The target was a phage head-tail adaptor from the Terrabacteria group.

Target sequence: MDIALLNVTVTFQKRTVESDAIGNQIETWKDDYTCAATISGEGGREVFIAASEVDKADMAVTVRWCKKTAAMNTTDFRIVFQGCAYDIEKIDHLSFRKRAIKFFCVKERT

Starting minibinder sequence: HHLPPNAIGEMTVKVDLTKSAAEKVREATDLYLREYPQFRLKEAEARPDALALIFVDKDGHEMLVLAKLEPLPNN

All structures and binding effects were computed rather than measured, and may be mistaken.

Y36N, applied to the starting binder, yielded a mutant with about the same predicted affinity. Binder Tyr36, in a loop, had rested against target Ile3, whereas the smaller, polar asparagine found no consistent partner. A salt bridge between binder Lys68 and target Glu42 also disappeared. Neither contact seemed essential, and the starting design remained the current lead.

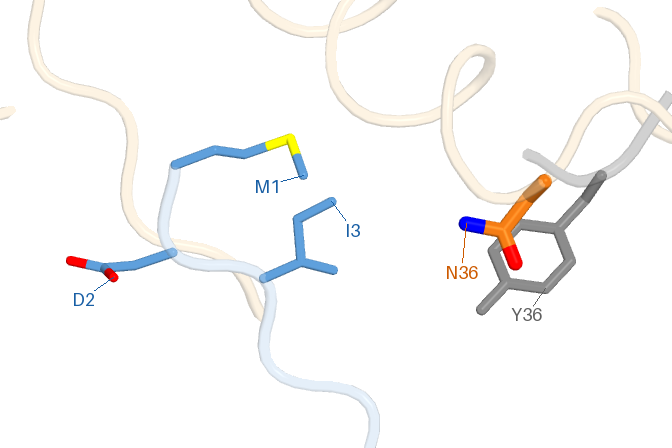
Y36N is shown near target Met1, Asp2 and Ile3, with the old side chain in gray, the new one in orange and target residues in blue. Dashes in these pictures mark polar contacts in a single prediction; the text goes by what most predictions agree on, which may be fewer bonds.

Under E62D, the predicted affinity moved upward. Both glutamate and aspartate at this position in the binder's fourth strand formed a salt bridge with target Arg64, and binder Lys68 again lost its pairing with target Glu42. Aspartate is one methylene shorter and may have held the same charge pair with less flexibility to give up, although the contacts alone did not explain the gain. This mutant became the current lead.

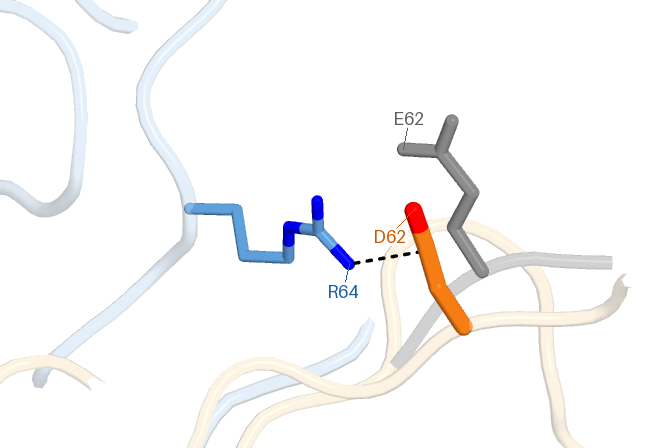
E62D is shown with target Arg64.

The next mutation, P5R, tended to worsen modelled binding. Proline and arginine in this binder loop both only grazed target Ala36. Elsewhere, binder Tyr36 shifted from target Ile3 to Leu5, binder Met11 met target Ile3, and binder Thr12 gained a backbone hydrogen bond with target Asp2. Losing the rigidity of proline may have outweighed these additions, and Pro5 was retained.

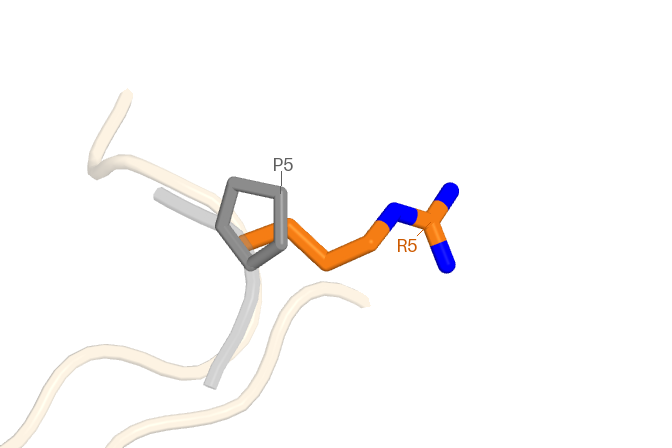
P5R is shown with no target residue close enough to be drawn.

According to the structural model, E10Y with M63E greatly decreased binding to the target. Binder Glu10, in the first strand, had lain against target Thr38, while binder Met63, in the fourth, had brushed target Ile3 and Arg64. The mutant could not be placed reliably on the target. Either the bulky ring or the new charge could have been responsible, and the pair was discarded.

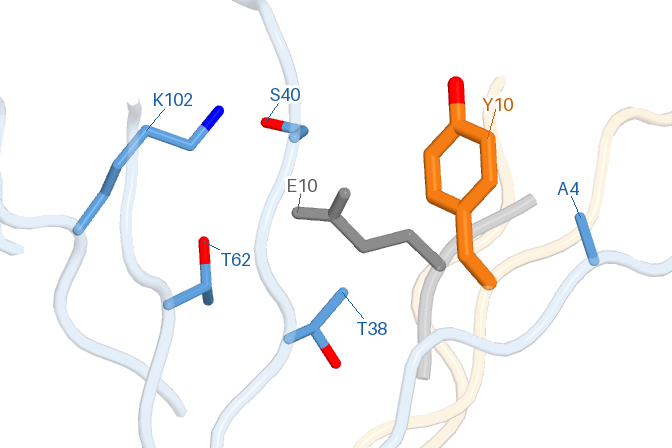
E10Y is shown with target Ala4, Thr38, Ser40, Thr62 and Lys102.

E45D yielded a binder predicted to be equivalent to the current lead. Like the glutamate before it, aspartate in the binder's second strand lay against target Phe96 and formed a salt bridge with target Arg99, suggesting that either length of acid suited this site. Added contacts from binder Met11 to target Ile3 and from binder Tyr36 to target Leu5 brought no evident benefit. Glu45 was kept.

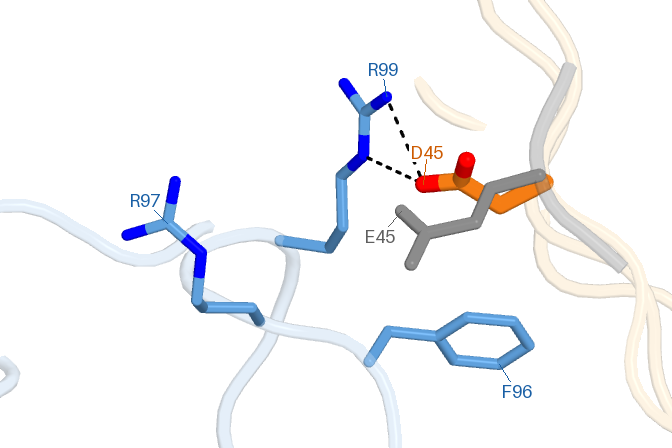
E45D is shown with target Phe96, Arg97 and Arg99.

Under A7E and D62Y together, the computed affinity fell sharply. Both binder positions had engaged target Arg64, loop residue Ala7 through a backbone hydrogen bond and Asp62 through its salt bridge. No dependable binding geometry emerged for the mutant. Tyrosine could not have supplied the negative charge of aspartate, a plausible cause of the decline, but its effect was not separated from that of A7E. Neither mutation was adopted.

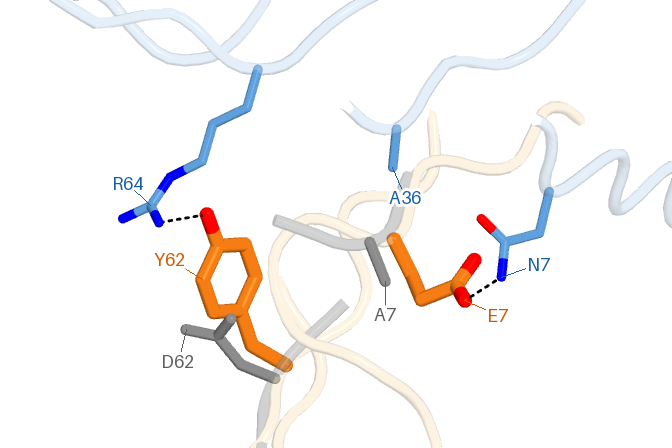
A7E and D62Y are shown with target Asn7, Ala36 and Arg64.

Next came M63S, which tended to weaken predicted binding. Binder Met63 had made glancing contact with target Ile3 and Arg64, and serine kept only the latter. Binder Leu66 also lost its contact with target Ala100. New interactions of binder Glu10, Met11 and Thr12 with target Lys102, Ile3 and Asp2, respectively, did not compensate. Methionine, which may have helped seat the fourth strand, was retained.

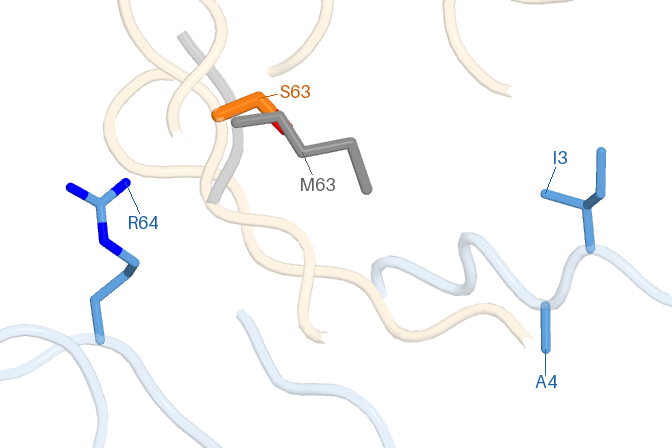
M63S is shown with target Ile3, Ala4 and Arg64.

In the structural model, L66V decreased binding to the target. Binder Leu66 had extended from the fourth strand to target Phe96 and Ala100, whereas valine only skimmed target Leu94 and Ala100. The shorter side chain probably left this hydrophobic patch underfilled, a loss that a new salt bridge from binder Glu10 to target Lys102 did not offset. The current lead was unchanged.

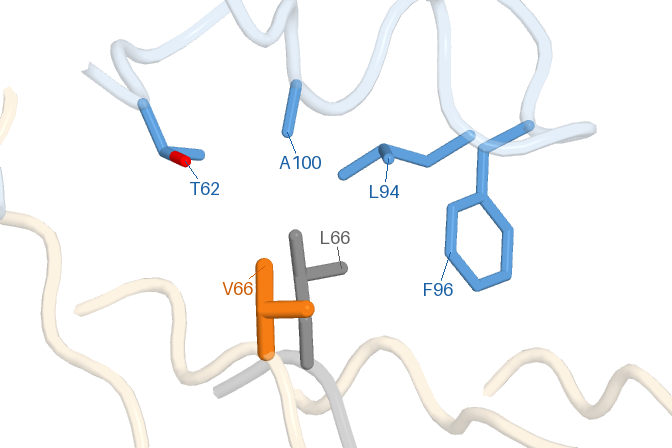
L66V is shown with target Thr62, Leu94, Phe96 and Ala100.

A46V, applied to the current lead, was predicted to yield a far looser binder. Binder Ala46, in the second strand, had been only marginally in contact with target Phe96, and the valine mutant had no trustworthy placement. So faint a contact did not explain the result. The branched side chain may have disturbed the strand between binder Glu45 and Arg47, both of which engaged the target. Alanine was kept.

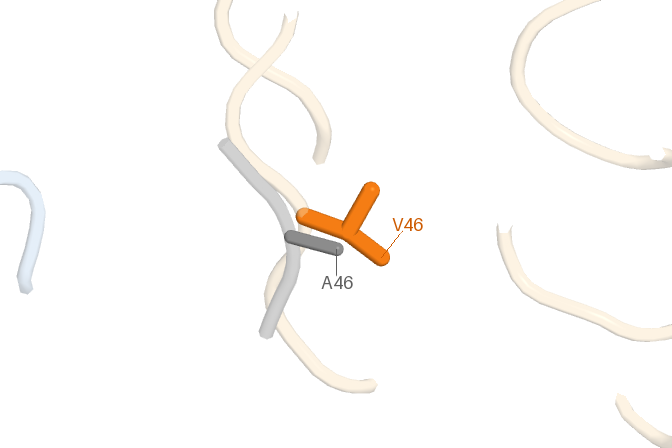
A46V is shown without target residues, none being near enough to draw.

Under L3F and M63W, the expected affinity moved downward. Binder loop position 3 had no persistent target contact as either leucine or phenylalanine. Binder Trp63 settled against target Asn7, replacing the light contacts of methionine with target Ile3 and Arg64, while binder Ile8 lost target Thr38 and binder Tyr36 lost target Ile3. The large indole may have displaced nearby packing, although L3F could also have contributed. Both mutations were dropped.

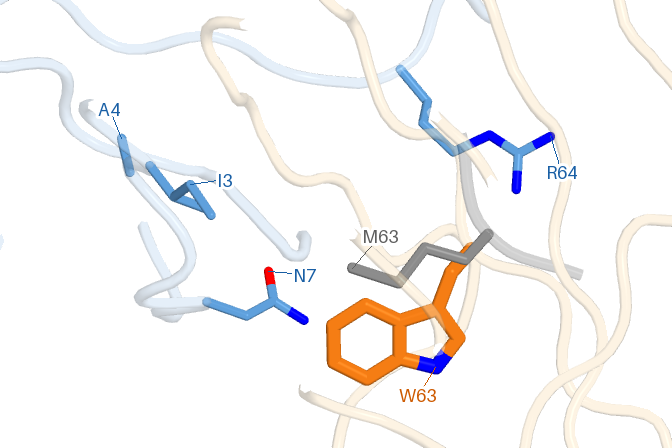
M63W is shown with target Ile3, Ala4, Asn7 and Arg64.

The following mutation, L64Q, worsened modelled binding severely. Binder Leu64, in the fourth strand, had nestled against target Arg64 and Arg99, and the glutamine mutant could not be positioned with confidence. Arginine carries its charge at the end of a hydrocarbon stem, so leucine plausibly provided nonpolar packing that an amide could not. Leucine stayed in the current lead.

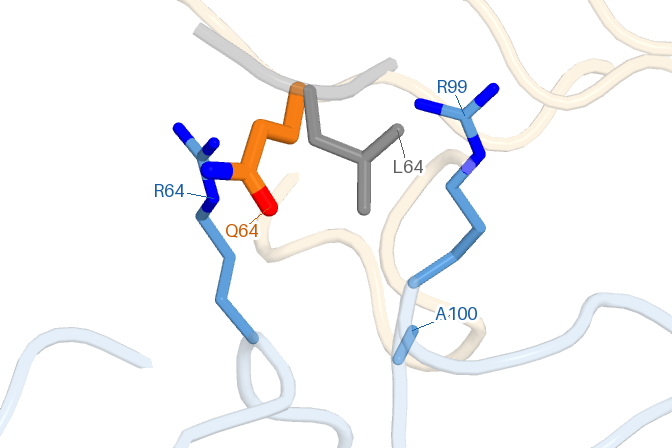
L64Q is overlaid on the earlier design's pose, with target Arg64, Arg99 and Ala100.

According to the structural model, Y32Q with Y36N increased binding to the target. In the binder's first helix, Tyr32 had only brushed target Ile3, and Gln32 lightly touched target Met1 and Ile3. Binder Asn36 preserved the packing of Tyr36 against target Ile3 and added hydrogen bonds to the backbone of target Met1 and Ile3. Binder Glu35 also gained a hydrogen bond to the target Met1 backbone, and binder Leu3 and Phe55 came to rest on target Ala4 and Ile3, respectively.

Because Y36N alone had been neutral in the starting design, removing both rings may have let the target's N-terminus approach the binder's polar groups. Y32Q was never tested alone, however, so the credit could not be divided. Both mutations joined E62D in the current lead.

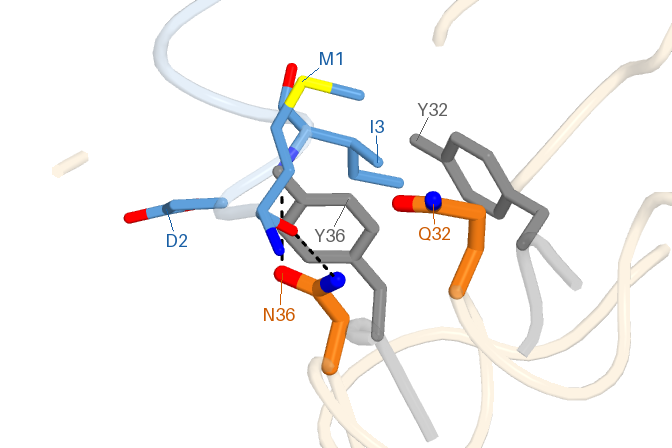
Y36N and Y32Q are shown with target Met1, Asp2 and Ile3.

R47E, applied to this binder, yielded much weaker predicted binding. Binder Arg47, in the second strand, had lain against target Ser95 and Phe96 and hydrogen-bonded to the Ser95 backbone. Glutamate kept the packing but lost the bond, as expected if a side-chain donor was needed. Binder Glu35 and Asn36 also lost their bonds to target Met1, and binder Phe55 left target Ile3, suggesting a wider shift of the interface. The mutation was rejected.

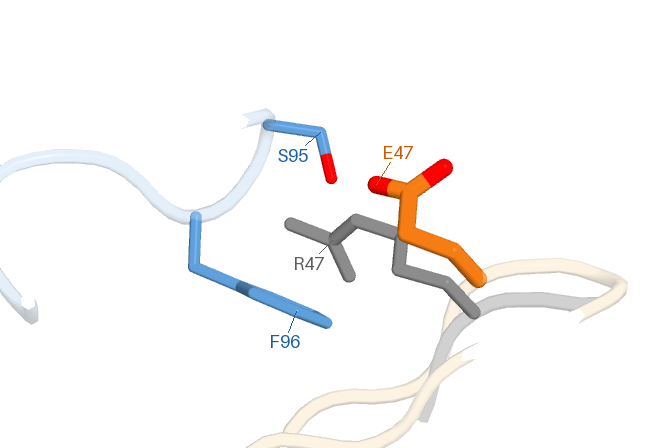
R47E is shown with target Ser95 and Phe96.

Under E35D, the computed affinity declined. Binder Glu35 had reached from the first helix to hydrogen-bond with the backbone of target Met1, whereas aspartate scarcely touched that residue. With the charge unchanged, insufficient length was the likely explanation, and glutamate was retained.

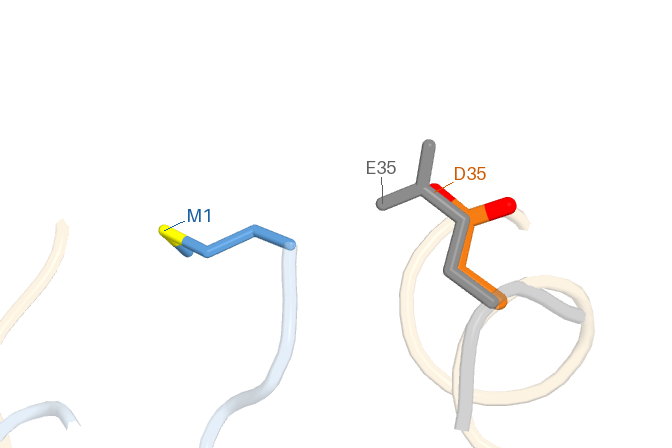
E35D is shown with target Met1.

The next mutant carried A28V, which tended to improve predicted binding. Neither alanine nor valine at this position in the binder's first helix made a lasting target contact, and binder Glu10 lost its packing against target Thr38. The contacts therefore did not account for the gain, which might have reflected better packing within the binder. A28V was carried into the current lead.

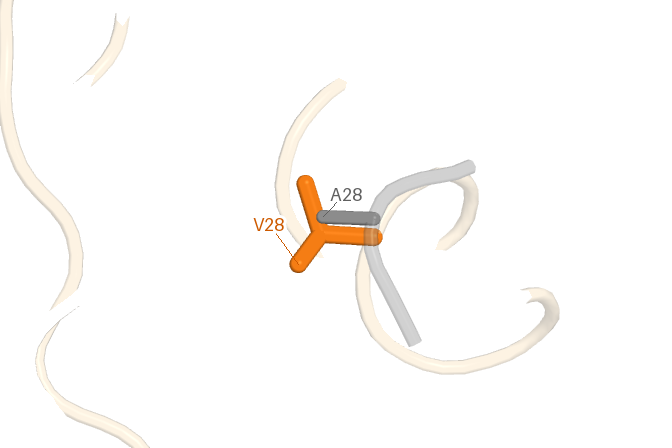
A28V is shown with no target residue within drawing distance.

The structural model indicated that P4V decreased binding. Binder loop residue Pro4 had fitted against target Asn7 and Ala36, and valine barely reached either, although binder Glu10 regained its contact with target Thr38. The proline ring probably supplied both a compact surface and a suitable loop shape. It was kept.

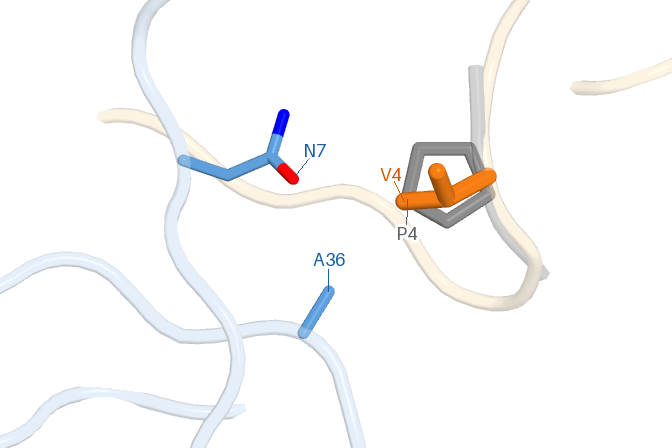
P4V is shown with target Asn7 and Ala36.

E45I and F55L, applied together, yielded a binder predicted to be far looser. Binder Glu45 had contacted target Phe96 and paired with target Arg99, while binder Phe55, in the third strand, had covered target Ile3. The mutant's position on the target was uncertain. The earlier tolerance of aspartate at binder position 45 was consistent with a need for negative charge, but loss of the aromatic ring could also have mattered. Neither mutation was retained.

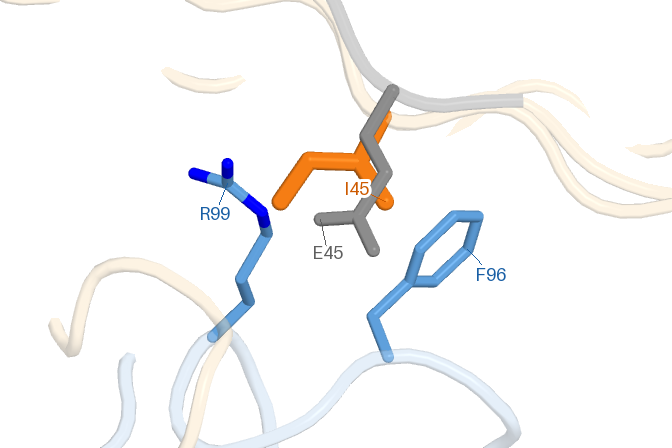
E45I is overlaid on the earlier design's pose, with target Phe96 and Arg99.

Under D62E and M63F, the modelled affinity dropped steeply. Binder Asp62 had paired with target Arg64, but the restored glutamate had no stable partner. Binder Met63 had by now packed against target Ile3, Ala4 and Leu6, and phenylalanine exchanged the Leu6 contact for Asn7. Binder Pro4, Ala7 and Phe55 lost their interactions with target Asn7, Arg64 and Ile3, respectively. Since Glu62 had formed the salt bridge in the starting design, its length alone seemed an incomplete explanation, and the neighbouring ring may have shifted the strand. The pair was discarded.

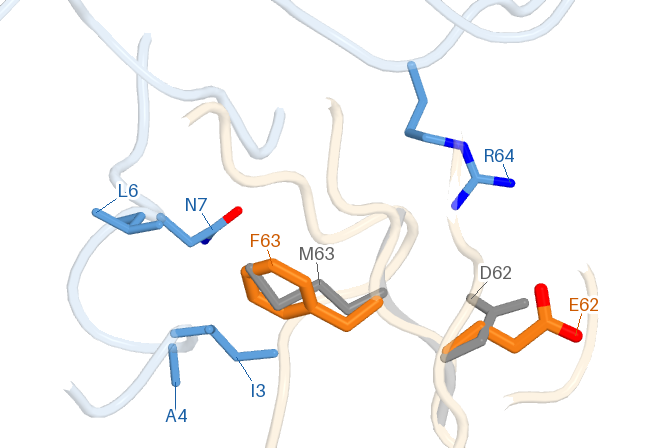
M63F and D62E are shown with target Ile3, Ala4, Leu6, Asn7 and Arg64.

The best design overall carried A28V, Y32Q, Y36N and E62D. It was predicted to bind far better than the starting design, and its interface was modelled with confidence.

Final minibinder sequence: HHLPPNAIGEMTVKVDLTKSAAEKVREVTDLQLRENPQFRLKEAEARPDALALIFVDKDGHDMLVLAKLEPLPNN

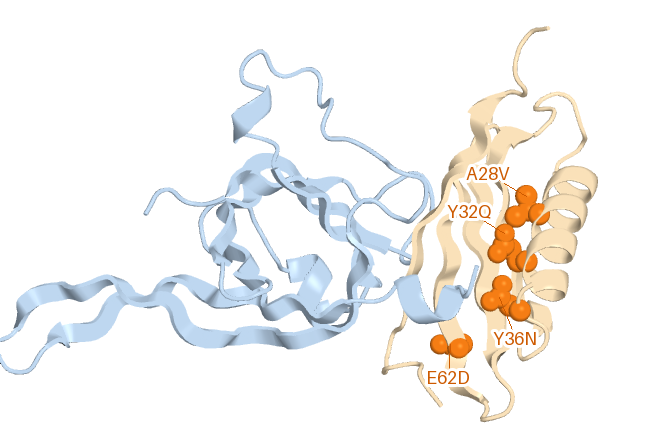
The final complex is shown with the target in pale blue, the binder in pale orange and the side chains that differ from the start as orange spheres.

Taken together, the predictions favored a binder that engaged three parts of the target. At the target's N-terminus, they favored polar side chains able to reach the backbone, namely binder Glu35 and Asn36, the latter in combination with Gln32. Hydrophobic binder residues Phe39, Phe55 and Met63 covered target Ile3 alongside them. Around target Arg64, the preference was for a short acid at binder position 62, a backbone hydrogen bond from Ala7 and nonpolar packing by Ile8 and Leu64, with binder Pro4 against target Asn7 and Ala36. At the target loop bearing Ser95, Phe96 and Arg99, the favored binder offered an acid of either length at position 45, a hydrogen-bonding arginine at 47 and the full reach of leucine at 66. Binder Glu43, Ala50 and Ala52 also contacted this loop but, like Ile8 and Phe39, were never varied. Away from direct contact, valine was preferred to alanine at binder position 28.

The predictions disfavored replacing binder Pro4 with valine or Pro5 with arginine, shortening Glu35 or Leu66, enlarging Ala46, reversing the charge of Arg47 and making Leu64 polar. Every mutant that replaced binder Met63 also fared worse, although only serine was tested alone. Similar chemistry was no guarantee of a similar result: shortening glutamate to aspartate raised predicted affinity at binder position 62, left it about the same at 45 and lowered it at 35, so the favored length depended on the target group that each side chain had to reach.